# Editing an antibody Fv against a DUF952 domain-containing protein

The target is a DUF952 domain-containing protein: MDSQVIYHLTTVEEWEDAQDKGSYEPPSFQREGFVHCCTQEQLESVQERHFKGQENLVKLVIDPSLLNQKLQYDRDEQLQQEFPHVYGPLNLSAVIEIVFLAPITSDKENIDNRRVD

The starting Fv, with its heavy chain (HC) and light chain (LC) each numbered sequentially: VH: EVQLVQSGAEVKKPGSSVKVSCKASGYTFTRYYISWVRQAPGQGLEWMGEINIANGKTYYAQKFQGRVTITADESTSTAYMELSSLRSEDTAVYYCARRDPHSLSVLDYWGQGTLVTVSS VL: NFMLTQPHSVSESPGKTVTISCTRSSGKIARFSVQWYQQRPGSAPTTVIYRKDRRPSGVPDRFSGSIDSSSNSASLTISGLKTEDEADYYCQSIDYSIHALVFGGGTKLTVL

Computed backbone of the complex, before any changes:
């Protein structure tokens, strides 16, 4: 039963670069040492806060049972929620589905440029 | 080696339906999508739709919405494309092609094609 | 919705270099992958370039792909042309807003 999938939002370019490397490391990984993920319930909020207006956005659907790195839920004190973090490069085999996401475009001047570096 | 082997050529009358098969081998069938692409005589390639084999979700080009049905049988590693209400302009070679979901849009292996002729 | 526009035909002599363009009508071509397919008469297409500039195993390095953001186009370049390169060539990308793969109209390459 696959009711416990987690998600990661990234760009087409970042995901395609991962195909060449054989694993996925978002720009923030070098500084933080983990991959930021979210649950289904957290997904819309993450997109709105960090990816508003992003046109080339994809949702990675991740099966935690296929991860080769530690999965840990860490608390975000501002949001008062626990978020799943993958402590290591994301193995591509753990990504079981990829979905293109339509941008949230209600306000283009608020495009969020969080840690895509 | 990866292979996609399609069913043989068909001759159909206008108003009928055709169902083309695409048998996959040499890879894990559920790890990939199957896309369907057609080519009318002397014309270019036209994407019709695709299916995610793992979950059965389908996507159709708007032009074919309502006339095309794409299905798969996991137990036989076979995908199907059915086109209904055939017209003479549906005369084409129909290809299946494998799409690696991780590559997002790449069709990496193609079937040999199935000629469907619609004539009255 | 966007279109990919290719020249109808191109020709060049053996040993020379040809470039086939693929121009996207709206939205930035560089944001998404671009594939190139070769199709000989009577045969299924085969992939010669994927993800803008990558070659599948077995495709000679004289085939290359590139992106030009200023013209919003992709290019397939074939150097050291051989007579077996004579074929139709299609570019392809994705329209994620409607989840559809989009092909260019195709370019007939003649090697004279």
């Amino acid at each position: 039963m696959d009711s416990q999938v987690i998600y990661h939002l990234t760009t087409v370019e970042e995901w395609e670069d991962a195909q060449d490397k054989g694993s996925y490391e978002p720009p923030s990984f070098q500084r933080e040492g983990f991959v930021h993920c979210c649950t289904q319930e957290q997904l819309e909020s993450v997109q709105e806060r960090h990816f508003k207006g992003q046109e080339n956005l994809v949702k990675l659907v991740i099966d935690p049972s296929l991860l080769n790195q530690k999965l840990q839920y860490d608390r975000d004190e501002q949001l008062q929620q626990e978020f799943p973090h993958v402590y290591g490069p994301l193995n591509l085999s753990a990504v079981i589905e990829i979905v293109f996401l339509a941008p949230i475009t209600s306000d283009k001047e608020n495009i969020d440029n969080r840690r895509v570096d | 080696e990866v292979q996609l082997v399609q069913s043989g050529a068909e001759v159909k009358k206008p108003g009928s339906s055709v169902k083309v098969s695409c048998k996959a081998s040499g890879y894990t069938f559920t790890r990939y999508y199957i896309s369907w692409v057609r080519q009318a005589p002397g014309q270019g390639l036209e994407w019709m739709g695709e299916i995610n084999i793992a979950n059965g979700k389908t996507y159709y080009a708007q032009k074919f919405q309502g006339r095309v049905t794409i299905t798969a049988d996991e137990s036989t590693s076979t995908a199907y494309m059915e086109l209904s209400s055939l017209r003479s302009e549906d005369t084409a070679v129909y290809y299946c092609a494998r799409r690696d979901p991780h590559s997002l849009s790449v069709l990496d292996y193609w079937g040999q094609g199935t000629l469907v002729t619609v004539s009255s | 919705n966007f279109m990919l526009t290719q020249p109808h035909s191109v020709s060049e002599s053996p040993g020379k270099t040809v470039t086939i363009s693929c121009t996207r009508s709206s939205g930035k071509i560089a944001r998404f992958s671009v594939q190139w397919y070769q199709q000989r008469p009577g045969s299924a297409p085969t992939t010669v370039i994927y993800r803008k500039d990558r070659r599948p195993s077995g495709v000679p390095d004289r085939f290359s792909g590139s992106i030009d953001s200023s013209s919003n186009s992709a290019s397939l370049t074939i150097s050291g042309l051989k007579t077996e390169d004579e074929a139709d060539y299609y570019c392809q990308s994705i329209d994620y807003s409607i989840h559809a793969l989009v092909f260019g109209g195709g370019t007939k390459l003649t090697v004279l």

Every structure and binding effect described here is computed rather than measured.

## 1. HC L104Y

Does HC L104Y strengthen or weaken the complex with the target?

Result: It is predicted to weaken it greatly, so the starting design remains the baseline.

Leu104, in CDR-H3, rests against a hydrophobic patch formed by target Val12, Trp15, Ile98 and Phe100. With tyrosine here, no reliable arrangement of the complex emerges. A likely reason is that a site suited to leucine cannot accommodate a longer, rigid ring tipped with a polar hydroxyl.

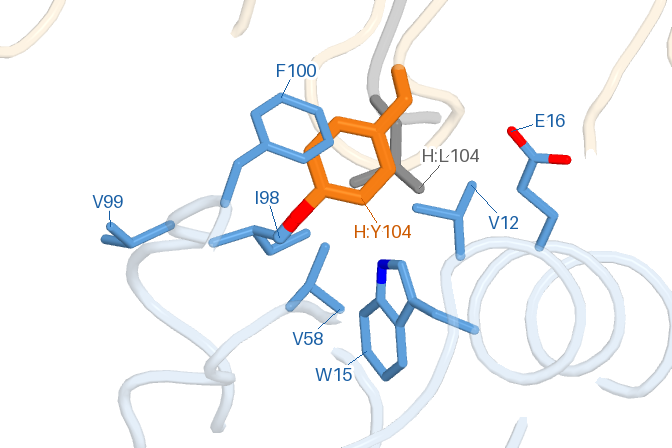
HC L104Y near target Val12, Trp15, Ile98 and Phe100, with the old side chain in gray, the new one in orange and target residues in blue. Only one of the repeated predictions is pictured each time, with dashes for its possible hydrogen bonds; a bond that most other predictions lack is treated as absent in the text.

## 2. HC Y33H

If we introduce HC Y33H, should we expect the binder to improve?

Result: No, expect no meaningful change, and the baseline keeps its tyrosine.

Tyr33, in CDR-H1, only grazes target Glu97 and Ile98, and the smaller histidine makes no consistent contact. At this stage there seems to be little to lose by shrinking the ring.

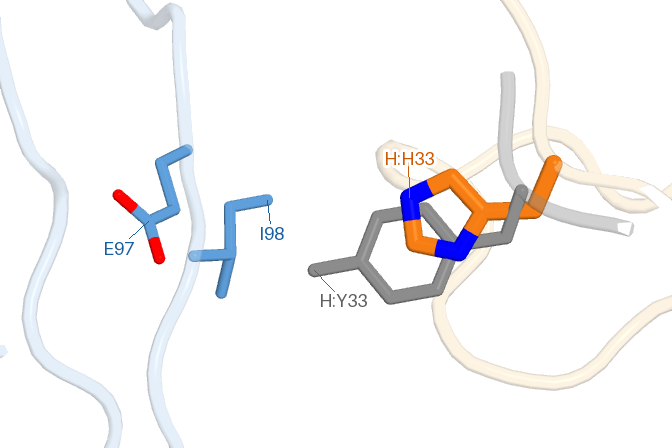
HC Y33H beside target Glu97 and Ile98.

## 3. HC Y33V

Is HC Y33V an upgrade over the baseline for binding?

Result: No, it is predicted to be a sideways move, and it is not kept.

Short, branched valine gives up tyrosine's faint contact with target Glu97 and Ile98. Elsewhere, HC Lys57 gains a salt bridge to target Glu97, with no evident net benefit. Surface ion pairs often yield little because both charges are already well solvated by water.

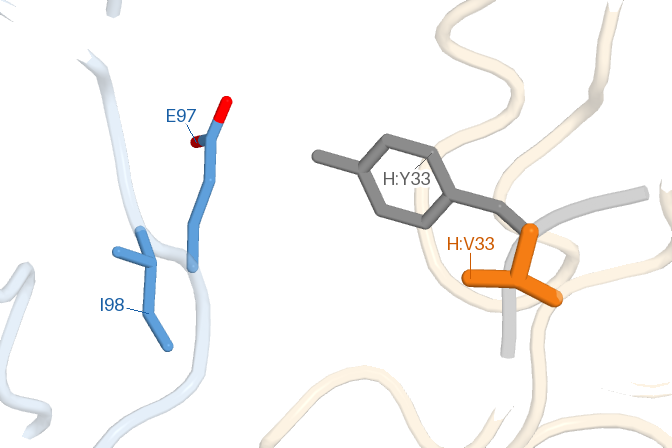
HC Y33V with target Glu97 and Ile98.

## 4. LC R51E

After LC R51E, does the binder attach to the target better than before?

Result: No, it is predicted to attach far less well, and the baseline stands.

Arg51, in CDR-L2, lies along a target helix, against Glu16 and Gln19, and forms a salt bridge with Asp20. The glutamate variant cannot be placed on the target with any certainty. Reversing the charge presumably removes the salt bridge and sets a carboxylate against an already acidic surface.

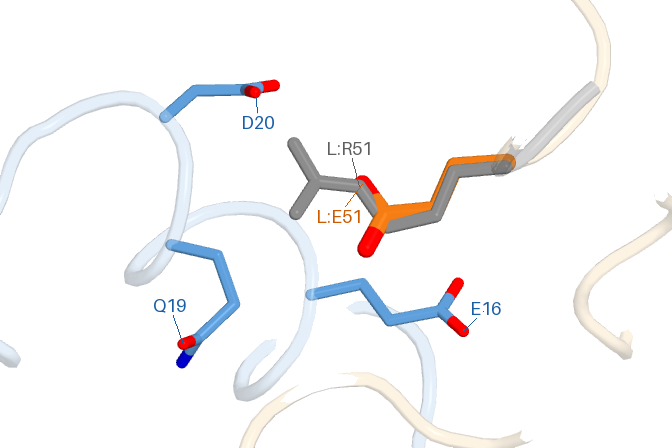
LC R51E, laid onto the earlier design's pose, with target Glu16, Gln19 and Asp20.

## 5. HC T30S

How does the binder with HC T30S compare with the baseline?

Result: It probably matches the baseline in predicted binding, and the edit is dropped.

Neither threonine nor serine at this CDR-H1 position holds a lasting contact with the target. Removing a methyl group while keeping the hydroxyl apparently leaves the interface undisturbed.

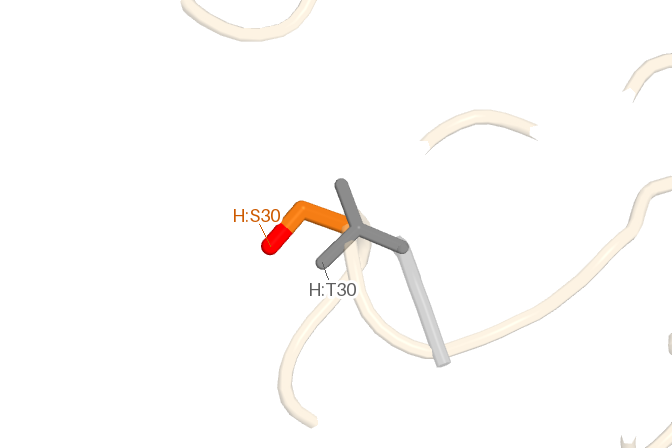
HC T30S, with no target residue near enough to be drawn.

## 6. LC R51K

Does LC R51K make the complex stronger or weaker?

Result: Much weaker, according to the prediction, so arginine stays.

Lysine preserves the positive charge, yet this variant also has no dependable binding pose. Charge alone therefore seems insufficient. Arginine's longer reach and flat guanidinium group may be what let it lie against target Glu16 and Gln19 while pairing with Asp20, a geometry that neither lysine nor glutamate supplies.

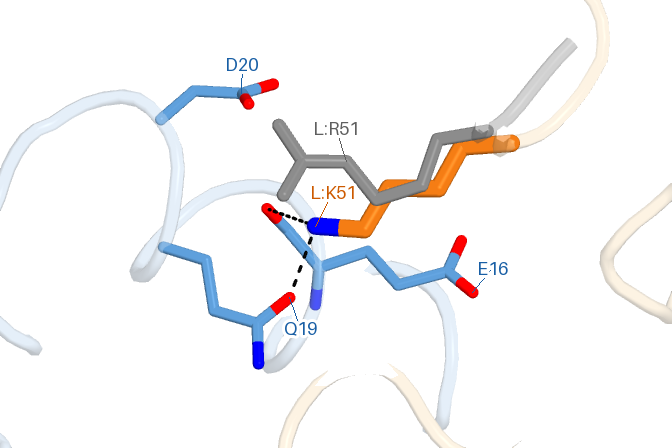
LC R51K near target Glu16, Gln19 and Asp20.

## 7. HC Y33R

Should we expect an improvement from HC Y33R?

Result: No, expect a decline, which leaves the baseline unchanged.

Like tyrosine, arginine only brushes target Glu97 and Ile98, and it forms no salt bridge with the glutamate. Meanwhile, LC Arg51 loses its packing against target Glu16. Since histidine and valine are tolerated, the cost probably comes from introducing a long, charged side chain without a partner, more than from removing tyrosine.

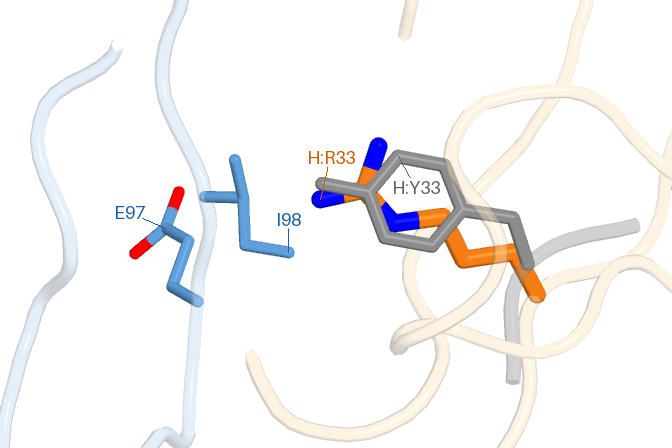
HC Y33R alongside target Glu97 and Ile98.

## 8. HC P101R

For binding, does HC P101R count as an upgrade over the baseline?

Result: Yes, it is a predicted upgrade, and this variant becomes the baseline.

Pro101, in CDR-H3, hardly reaches target Ile98, whereas arginine settles against target Ile96. HC His102 also gains packing with target Val95, as does LC Arg31 with target Asn56. The new arginine forms no salt bridge, so the benefit may come from its aliphatic stem covering a hydrophobic strand residue. Releasing proline's backbone constraint may also help the loop fit.

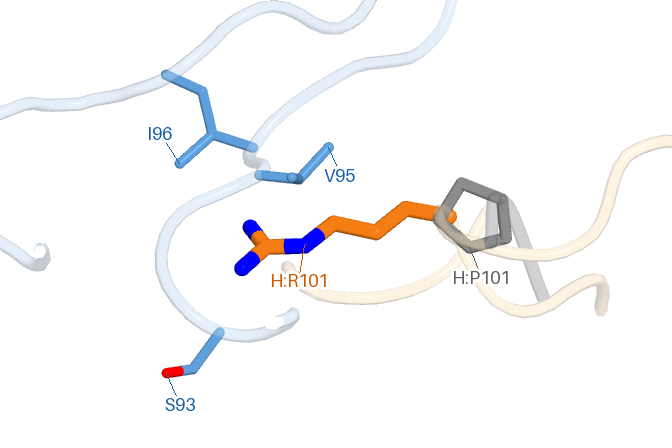
HC P101R with target Ser93, Val95 and Ile96.

## 9. HC H102F

Can you say whether the binder attaches better after HC H102F?

Result: It is expected to attach much less well, so the baseline retains histidine.

His102, in CDR-H3, nestles among target Trp15, Leu92, Val95 and Ile98 and hydrogen-bonds to the backbone of Leu92 and Val95. Phenylalanine keeps a main-chain hydrogen bond to target Trp15 and adds one to Gln19, but its ring now lies against target Ile96 and Ile98. The bonds to Leu92 and Val95 disappear, and LC Arg31 leaves target Asn56. Histidine's ring nitrogens probably satisfy target backbone groups in a way that a hydrocarbon ring cannot.

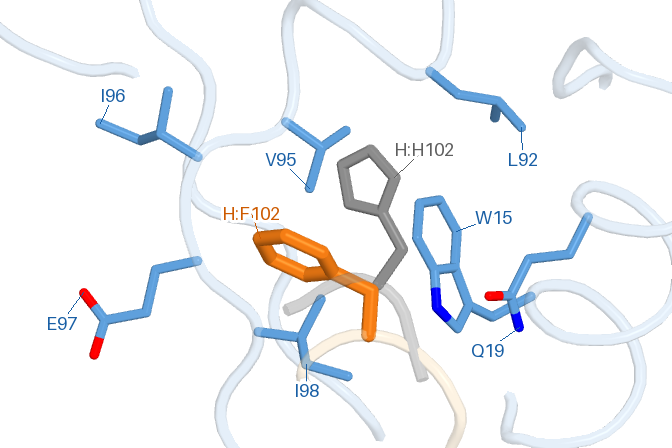
HC H102F among target Trp15, Gln19, Leu92, Val95, Ile96 and Ile98.

## 10. HC N52F

How would you rate HC N52F against the baseline?

Result: It probably outperforms the baseline in predicted binding, and HC N52F/P101R is carried forward.

Asn52, in CDR-H2, makes only glancing contact with target Glu97. Phenylalanine packs against that residue, and HC Leu104 gains contact with target Val58. Even a charged residue offers nonpolar surface through its methylene groups, and the broad ring plausibly covers this better than a small amide does.

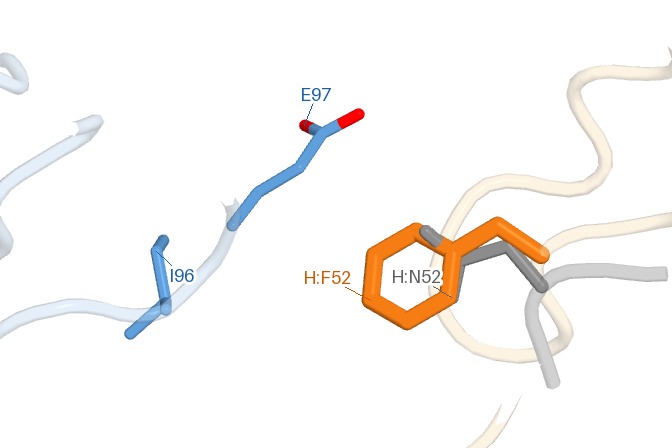
HC N52F next to target Ile96 and Glu97.

## 11. LC S33G

Is the complex strengthened or weakened by LC S33G?

Result: Neither, by the prediction, and serine is retained.

Ser33, in CDR-L1, hydrogen-bonds to target Glu16, which glycine, lacking a hydroxyl, scarcely contacts. LC Tyr96 gains a hydrogen bond to the backbone of target Glu55, while a salt bridge present in this baseline between HC Lys57 and target Glu97 is lost. These changes may offset one another, and the serine's bond appears dispensable.

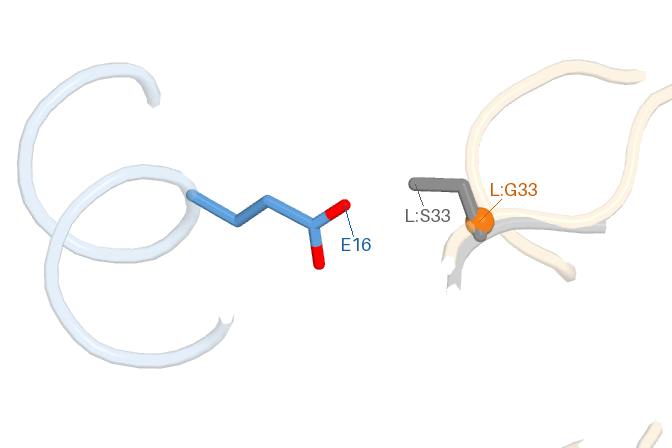
LC S33G beside target Glu16.

## 12. LC I94A

If we make LC I94A, should the binder improve?

Result: Yes, improvement is expected, and the edit joins HC N52F/P101R in the baseline.

Ile94, in CDR-L3, touches target Phe100 in the starting design, but by now it has no stable target contact, and alanine has none either. The differences lie elsewhere. HC Tyr33 gains a hydrogen bond to the backbone of target Ile98, LC Ser97 meets target Pro103, and LC Arg31 moves from target Asn56 to Glu13. Trimming the side chain may let the loops settle differently, although contacts at the edited position do not explain the gain.

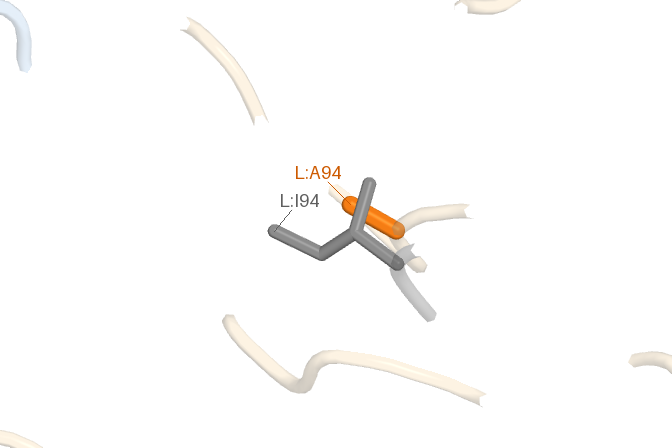
LC I94A, with no target residue close enough to appear.

## 13. LC F32L

Is LC F32L a step up in binding from the baseline?

Result: No, it is a sideways step in the predictions, and phenylalanine stays.

Phe32, in CDR-L1, leans on target loop residues Glu55 and Asn56, whereas leucine finds no regular partner. LC Arg31 gains a salt bridge with target Glu13, HC Leu104 trades target Trp15 and Ile98 for Glu16 and Phe100, and HC Tyr33 loses its bond to the target backbone. The interface seems to absorb the loss of the ring by redistributing its contacts.

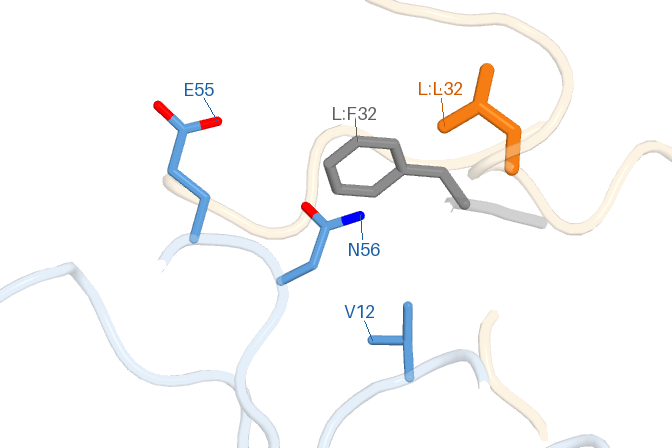
LC F32L with target Val12, Glu55 and Asn56.

## 14. LC S33Q

With LC S33Q, does the binder hold the target better than before?

Result: No, it is predicted to hold about as before, and the edit is not adopted.

Glutamine preserves serine's hydrogen bond to target Glu16 and adds packing against it. LC Arg51 gains a salt bridge to that glutamate, LC Arg31 touches target Asn56, and LC Ala94 reaches target Phe100, while LC Ser97 loses target Pro103. The added contacts bring no clear benefit. Together with the glycine variant, this suggests a position that tolerates quite different sizes.

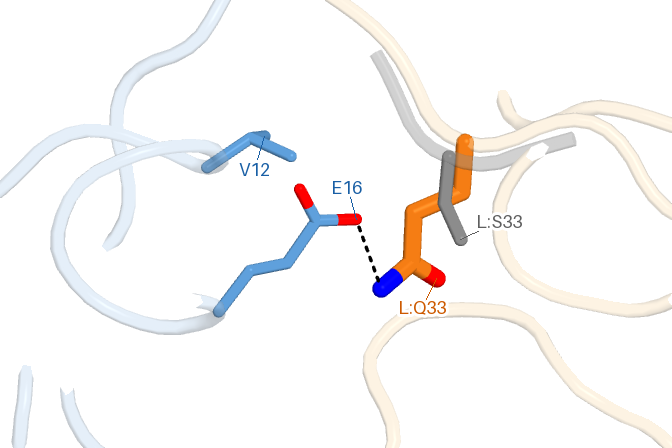
LC S33Q near target Val12 and Glu16.

## What the target wants from a binder

The best design combines HC N52F/P101R with LC I94A. It is predicted to bind far better than the starting design, and its interface is modelled with confidence.

Its sequence is: VH: EVQLVQSGAEVKKPGSSVKVSCKASGYTFTRYYISWVRQAPGQGLEWMGEIFIANGKTYYAQKFQGRVTITADESTSTAYMELSSLRSEDTAVYYCARRDRHSLSVLDYWGQGTLVTVSS VL: NFMLTQPHSVSESPGKTVTISCTRSSGKIARFSVQWYQQRPGSAPTTVIYRKDRRPSGVPDRFSGSIDSSSNSASLTISGLKTEDEADYYCQSADYSIHALVFGGGTKLTVL

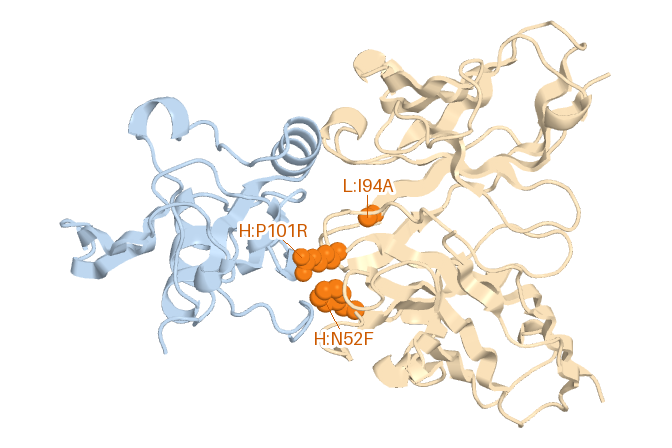
The whole final complex, with the target in pale blue, the binder in pale orange and the side chains changed by HC N52F/P101R and LC I94A as orange spheres.

The predictions favor an interface anchored by CDR-H3. HC position 104 suits a medium-sized aliphatic side chain, with leucine fitting against target Val12, Trp15, Val58 and Ile98. HC position 102 suits histidine, which combines packing with hydrogen bonds to the backbone of target Leu92 and Val95. On the acidic helix carrying target Glu16 and Asp20, the preference is for arginine at LC position 51. LC Arg54 also pairs with target Asp20, though no variant tests its importance.

Around these anchors, the predictions favor side chains large enough to pack along the target strand, with HC Arg101 on Ile96 and HC Phe52 on Glu97, as well as a small residue at LC position 94. HC position 30 and LC positions 32 and 33 accept the replacements tried without clear gain.

The predictions argue against tyrosine at HC 104, a ring without hydrogen-bonding atoms at HC 102, an unpaired arginine at HC 33, and either glutamate or lysine at LC 51. At the anchors, keeping a residue's charge or aromatic character is not enough to preserve predicted binding, and shape and hydrogen-bond geometry appear to matter too.